# A nanobody against an actinomycete immunity 8 family protein

Target, an immunity 8 family protein from Actinomycetes (possibly one domain): MRAVLRSAHSSDVDLDTYEPEDPTDDGVWVSLMVGPADGPGEESFDVLVCTPLWLRRVVTEQGPRVGRHHLIVEPLDLGVAVDFLRNQINSVEGPDWPTVGEKIARLGYWEFEDYRPRP

Starting nanobody: QVQLQESGGGLVQPGGSLRLSCSASGSLSSFSLVGWYRQALGKQRELVANIRRSGYTEYIDSVKGRFTISRDNAKNMVYLQMNSLKPEDTAVYFCNAGRFIRGYGYPESDYWGQGTQVTVSS

Here is the predicted structure of the unmutated complex.
């Protein structure tokens, strides 16, 4: 089973038109919709696309930060970032969807991360 | 607020088939997980089957090979095809839908239908 990136969006900006005021100091949450190549379904994986200067400012103001699910870029170009993520995601394979999803969760915050079935 | 409505329950003889349907009042594609639960008289509600937005399905052992869950996001419908029905399948069947937040072990929001009765008797 192989993964495919179907689409990307952000609740904060329009990925197709967004231009940062300062492309060296920005951070944008991107939701990646990823599914099995052999079916129409998808699940979400969220990545914070951000710059080193943005990270420095946040850490200076707020203290230590766990860096999981960040894509660090310079400058911030959401089209380039999504293309990079597509190449990473589309290379992922596994025996079943949960296994593929766990591998992609290394890149983005998976909606099924830490999921436990209801009793 | 989302509302779920089940249909397709009824009385059937052992070995028979029924197809349960669940309609959602909102976009079904936004739900991470949709499933069917059942509750027999005097027993706890139990999972029967679920289906993720990815299409990945899980079934309890007692229904594997006999029941099939599916979702049609275009029609905002979830189905449970029940074949080779047995008296022990007699229960009220409930549709459930939920959304997950990042790293949350359970659905952030969780919606239940009113239930539909399935009775398998000779």
């Amino acid at each position: 089973m192989r993964a495919v990136l179907r689409s990307a969006h952000s609740s904060d900006v329009d990925l197709d038109t967004y231009e940062p005021e300062d492309p060296t100091d920005d951070g944008v949450w991107v939701s990646l919709m990823v599914g099995p190549a052999d079916g129409p379904g998808e699940e979400s994986f969220d990545v914070l696309v951000c710059t080193p200067l943005w990270l420095r400012r946040v850490v200076t103001e707020q203290g230590p930060r766990v860096g999981r699910h960040h894509l660090i870029v310079e400058p911030l170009d959401l089209g380039v970032a999504v293309d990079f993520l597509r190449n990473q995601i589309n290379s992922v394979e596994g025996p079943d969807w949960p296994t593929v999803g766990e591998k992609i969760a290394r890149l983005g915050y998976w909606e099924f991360e830490d999921y436990r079935p209801r009793p | 607020q989302v509302q779920l409505q089940e249909s397709g329950g009824g009385l059937v003889q052992p070995g028979g088939s029924l197809r349960l349907s669940c309609s959602a009042s909102g976009s079904l594609s936004s739900f991470s997980l949709v499933g069917w639960y059942r509750q027999a008289l005097g027993k706890q509600r139990e999972l029967v089957a679920n289906i993720r937005r990815s299409g990945y399905t899980e079934y309890i052992d007692s229904v594997k090979g006999r029941f099939t869950i599916s979702r049609d996001n275009a029609k905002n419908m979830v189905y449970l095809q029940m074949n080779s029905l047995k008296p022990e399948d007699t229960a009220v069947y409930f549709c459930n839908a939920g959304r997950f937040i990042r790293g949350y072990g359970y659905p952030e929001s969780d919606y239940w239908g009113q239930g539909t009765q399935v009775t398998v008797s000779s």

The starting binder's CDR1 and CDR3 met a target loop bearing Glu111, Phe112 and Tyr115. CDR2 lay against the target's Glu42, Glu43, Trp97 and Pro98, while CDR3 also formed salt bridges with its Asp46 and Arg118.

All structures and outcomes here were predicted by computer, not measured in a laboratory. Numbering is sequential along each chain rather than by an antibody scheme. Every mutation was made in the binder, starting from the incumbent, the best design so far.

## Tyr56Met, Arg102Thr and Gly105Asp

This mutant underperformed the starting design badly in silico and could not be placed reliably. Tyr56 had rested on the target's Trp97 and Pro98, and Arg102 had paired with its Asp46. Losing the ring or the charge may have hurt, as might putting an acid near the target's Asp114.

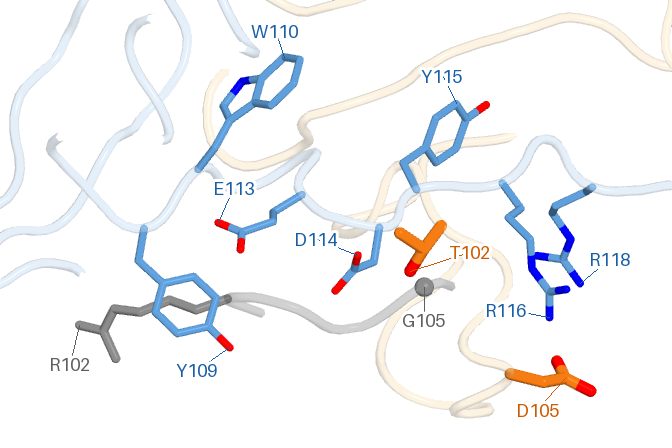
Arg102Thr and Gly105Asp on the earlier pose near target Tyr109, Asp114 and Tyr115, with old side chains gray, new ones orange and target residues blue. The close-ups each come from a single predicted structure, whose polar contacts are dashed; a bond that most other predictions lack is treated as absent in the text.

## Ser32Lys, Arg53Ser and Asn96Ile

The predicted effect was strongly negative, and no dependable pose emerged. Ser32 and Arg53 had both engaged the target's Glu111, whereas Asn96 only grazed its Arg118. Lysine may have been too long for Ser32's place against target Phe112, but its effect was not isolated.

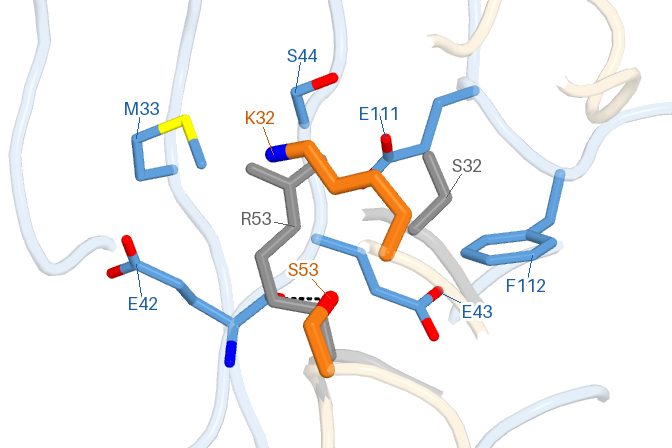
Arg53Ser and Ser32Lys beside target Glu42, Glu111 and Phe112.

## Leu33Ala

On its own, Leu33Ala underperformed in silico, leaving the binding mode uncertain. Leucine had lain against the target's Phe112 and Tyr115. Alanine's methyl group was probably too short to cover those rings, suggesting a need for hydrophobic bulk.

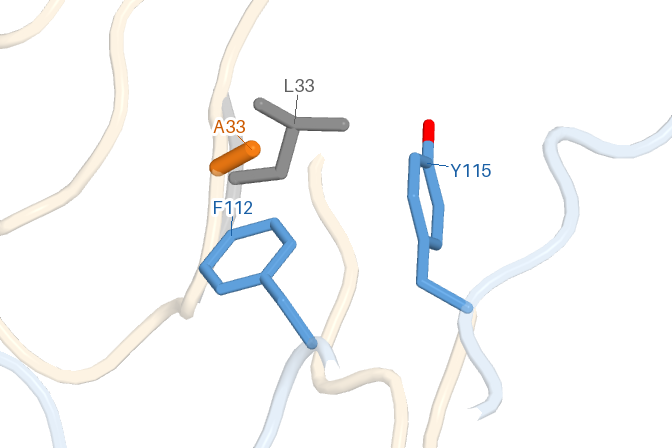
Leu33Ala with target Phe112 and Tyr115.

## Leu33Trp, Arg53Asn and Asp110Glu

Together these were neutral in silico, and the incumbent stayed. Trp33 still covered the target's Phe112 and Tyr115, and Glu110 kept the salt bridge to its Arg118. Asn53 gave up the bridge to target Glu111 but retained the backbone hydrogen bond with Glu42. The pose shifted, bringing framework Tyr37 and Leu47 against the target's tail, so gains may have offset losses.

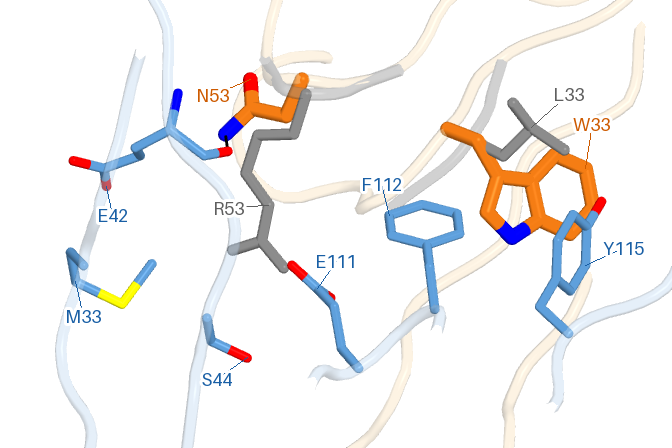
Arg53Asn and Leu33Trp near target Glu42, Glu111, Phe112 and Tyr115.

## Arg52Ile, Arg102Leu and Tyr106Trp

The mutant underperformed by a wide margin in silico, with no trustworthy pose. Arg52 had lain against the target's Glu43 and Phe112, and Arg102 against its Trp29, Asp46 and Tyr109; Tyr106 had been peripheral. Removing two positive charges from an acidic site was a plausible cause.

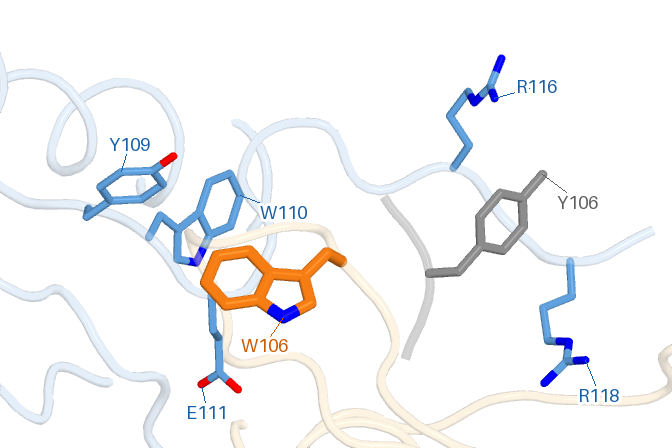
Tyr106Trp on the earlier pose near target Arg116 and Arg118.

## Ser54Trp

This single mutation had a large negative predicted effect and left no credible complex. Ser54 had hydrogen-bonded to the target's Glu43 and Trp97 while its backbone paired with Glu42. An indole lacks serine's hydroxyl and probably could not fit so snug a polar niche.

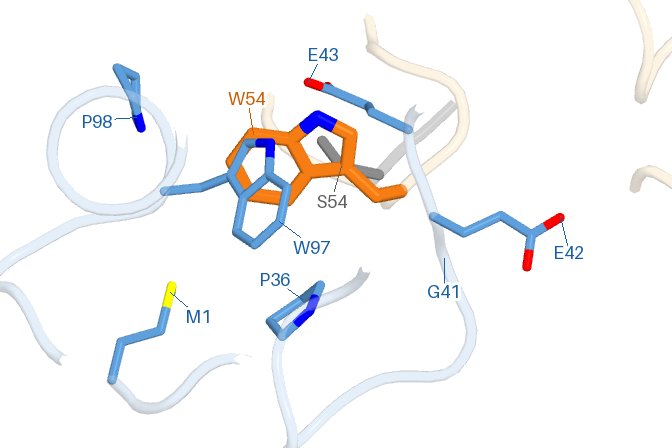
Ser54Trp on the earlier pose among target Glu42, Glu43 and Trp97.

## Tyr104His

The histidine mutant outperformed in silico and became the incumbent. Tyr104 had made no lasting contact, whereas the smaller, more polar His104 settled against the target's Trp29. Meanwhile the binder's Arg102 lost its salt bridge to target Asp46, so that pairing appeared dispensable.

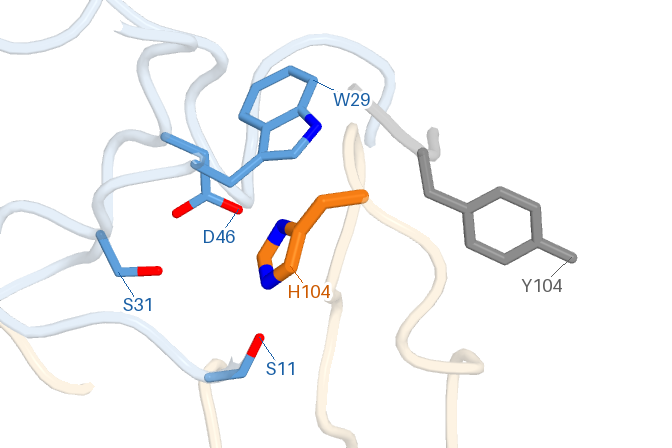
Tyr104His near target Trp29 and Asp46, with the old binder laid onto the new pose.

## Ser32Pro, Arg53Gly and Gly98Val

The predicted effect was positive, and all three were carried forward. Pro32 and Gly53 gave up the side-chain bonds to the target's Glu111 but kept their respective contacts with Phe112 and the Glu42 backbone. Val98 made no stable contact.

In the shifted pose, the binder's Arg52 formed a salt bridge with target Glu43, and its Gly105 paired with the Glu111 backbone, although His104 left target Trp29. Rigid proline and compact glycine may have let the loops seat better, but no single mutation could be credited.

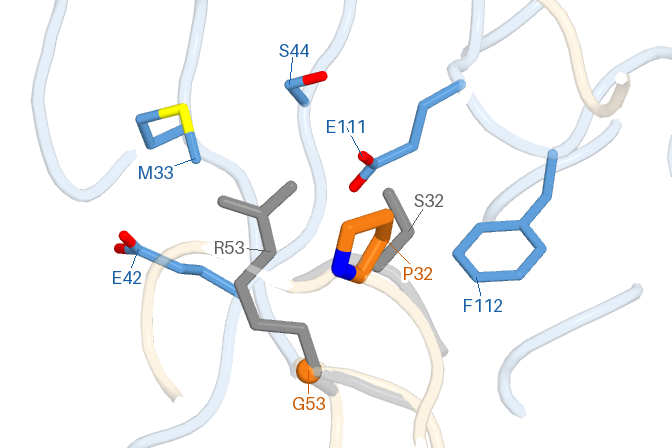
Arg53Gly and Ser32Pro beside target Glu42, Glu111 and Phe112.

## Pro32Phe, Ser54Arg and Phe100Tyr

In silico this mutant underperformed severely, and its placement was unreliable. Each mutation enlarged a contact residue: Pro32 on the target's Phe112, Ser54 between its Glu43 and Trp97, and Phe100 against its Glu111, Phe112 and Tyr115. Crowding at position 54 would agree with the Ser54Trp result, though the others could have contributed.

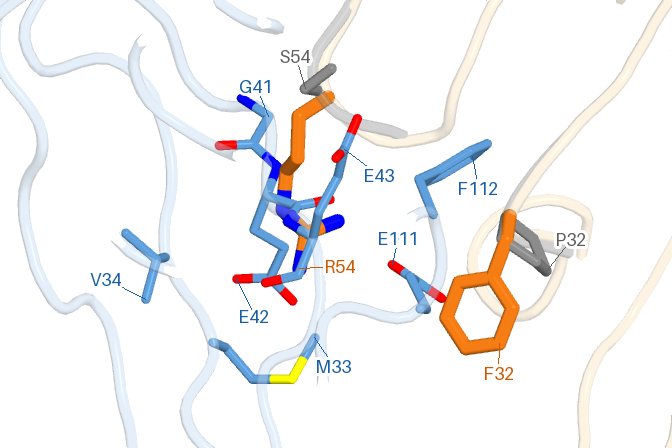
Ser54Arg and Pro32Phe on the earlier pose near target Glu42, Glu43 and Phe112.

## Tyr56Phe, Ile101Pro and Glu108Val

This combination outperformed in silico and replaced the incumbent. Phe56 kept tyrosine's contacts with the target's Trp97 and Pro98, suggesting that the hydroxyl was unnecessary. Val108 reached target Tyr115, where glutamate had held no contact, and His104 gained a backbone hydrogen bond with target Asp114. Position 101 stayed off the interface, though proline may have stiffened CDR3. Their separate contributions remained unknown.

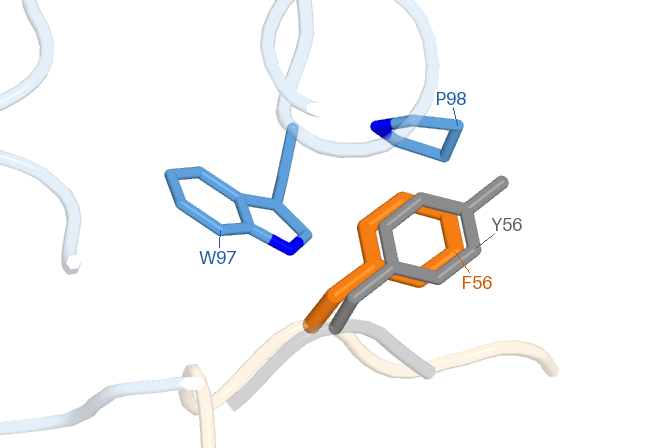
Tyr56Phe against target Trp97 and Pro98.

## Val34Leu

The predicted effect was negligible, and valine was retained. Neither residue engaged the target, so this conservative exchange apparently left the interface undisturbed.

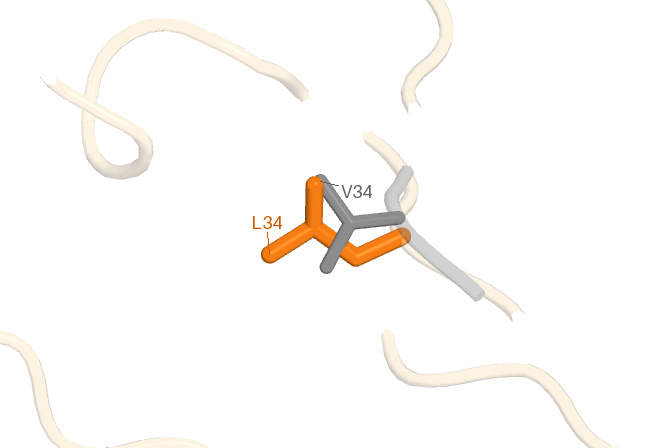
Val34Leu, with no target residue near enough to draw.

## Pro32Arg, Ser54Gly and Val98Lys

A strongly negative predicted effect followed, with no convincing pose. Glycine removed the hydroxyl from Ser54's niche beside target Glu43 and Trp97. Arginine replaced the compact proline on target Phe112, and lysine introduced a like charge near target Arg118, which Val98 had only brushed. Any of these could have been responsible.

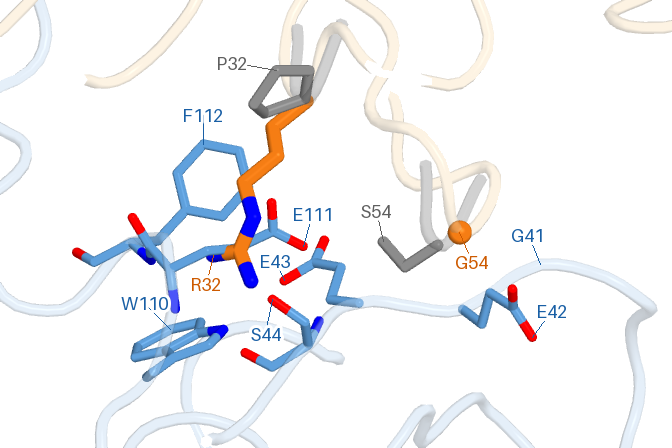
Ser54Gly and Pro32Arg on the earlier pose near target Glu43, Glu111 and Phe112.

## Ser109Ala

The alanine mutant underperformed in silico, although neither residue held a contact with the target. The binder's His104 lost its backbone bond to target Asp114, and Tyr106 no longer rested on that residue. The serine hydroxyl may therefore have supported the shape of CDR3.

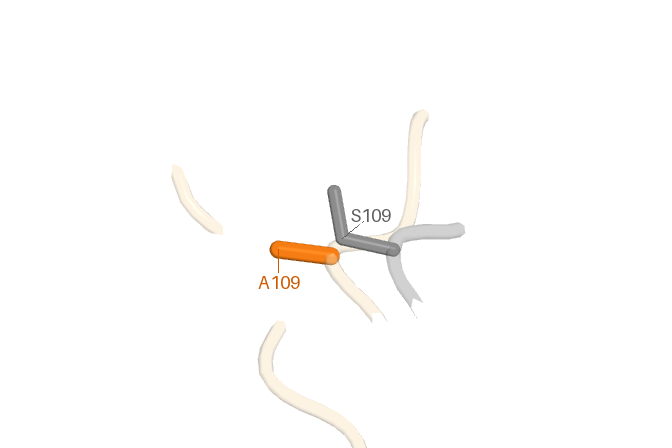
Ser109Ala, with no target residue within drawing range.

## Gly53Arg, Phe56Tyr and His104Tyr

Restoring these starting residues had a large negative predicted effect. Arg53 regained its salt bridge with target Glu111, Tyr56 kept the same partners, and Tyr104 exchanged the backbone bond to target Asp114 for a hydrogen bond to His69. The binder's Gly105, Tyr106 and Val108 lost their respective contacts with target Glu111, Asp114 and Tyr115. The recovered bridge apparently could not compensate for a loosened CDR3.

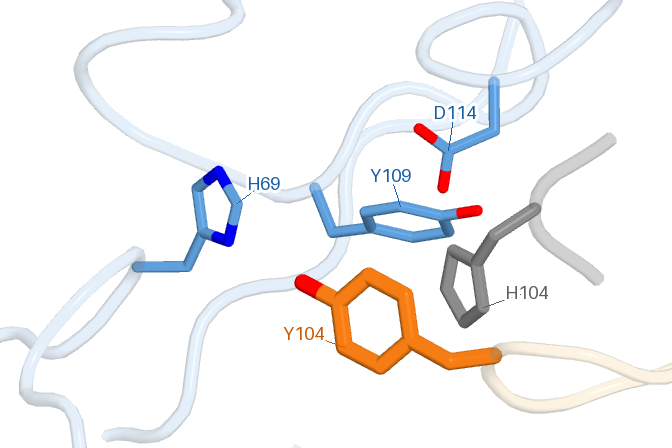
His104Tyr near target His69, Tyr109 and Asp114, with the old binder laid onto the new pose.

## Pro32Asp, Phe56Thr and Tyr106Trp

This mutant underperformed heavily in silico and yielded no reliable complex. Aspartate put a negative charge near the target's Glu111, threonine removed the ring covering its Trp97 and Pro98, and tryptophan enlarged the residue lying on its Asp114. Repulsion, lost packing and crowding were all possible explanations.

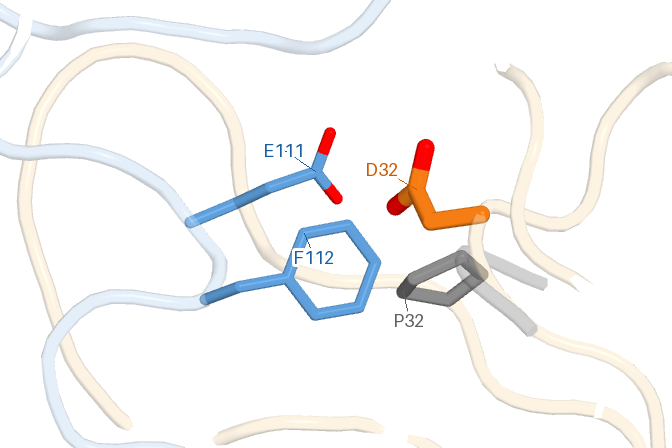
Pro32Asp beside target Glu111 and Phe112.

## What the predictions favored

The best design carried Ser32Pro, Arg53Gly, Tyr56Phe, Gly98Val, Ile101Pro, Tyr104His and Glu108Val. It far outperformed the start in silico, with a confidently modelled interface.

Final sequence: QVQLQESGGGLVQPGGSLRLSCSASGSLSSFPLVGWYRQALGKQRELVANIRGSGFTEYIDSVKGRFTISRDNAKNMVYLQMNSLKPEDTAVYFCNAVRFPRGHGYPVSDYWGQGTQVTVSS

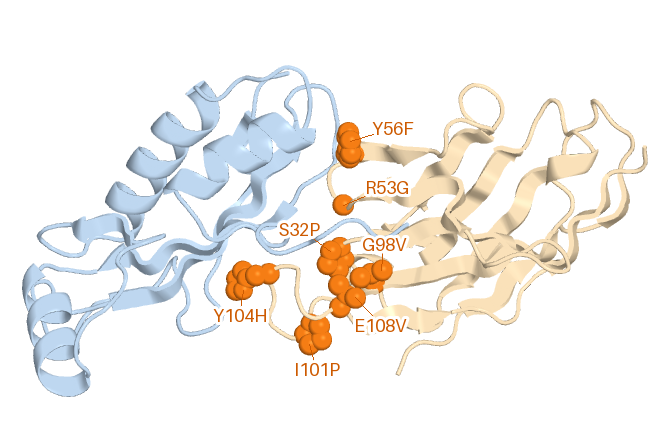
The final complex, with the target pale blue, the binder pale orange and side chains differing from the start as orange spheres.

The predictions favored hydrophobic cover for the target's Phe112 and Tyr115, supplied by the binder's Pro32, Leu33, Phe100 and Val108. In CDR2 they favored Arg52 opposite target Glu43, Gly53 and Ser54 along the Glu42 backbone, and an aromatic ring at 56 over target Trp97 and Pro98. In CDR3 they favored His104 and Gly105 pairing with the backbone of target Asp114 and Glu111, Tyr106 resting on Asp114, and a supporting Ser109. The target's Arg118 was met by an acid at binder position 110 and by framework Tyr37.

The clearest changes to avoid were shrinking the binder's Leu33, putting bulk at 54 and removing the Ser109 hydroxyl. Large or charged residues at 32, nonaromatic ones at 56 and replacements for Arg102 were also suspect, though tested only in combinations. Overall, the predictions favored close packing and backbone pairing over preserving every salt bridge.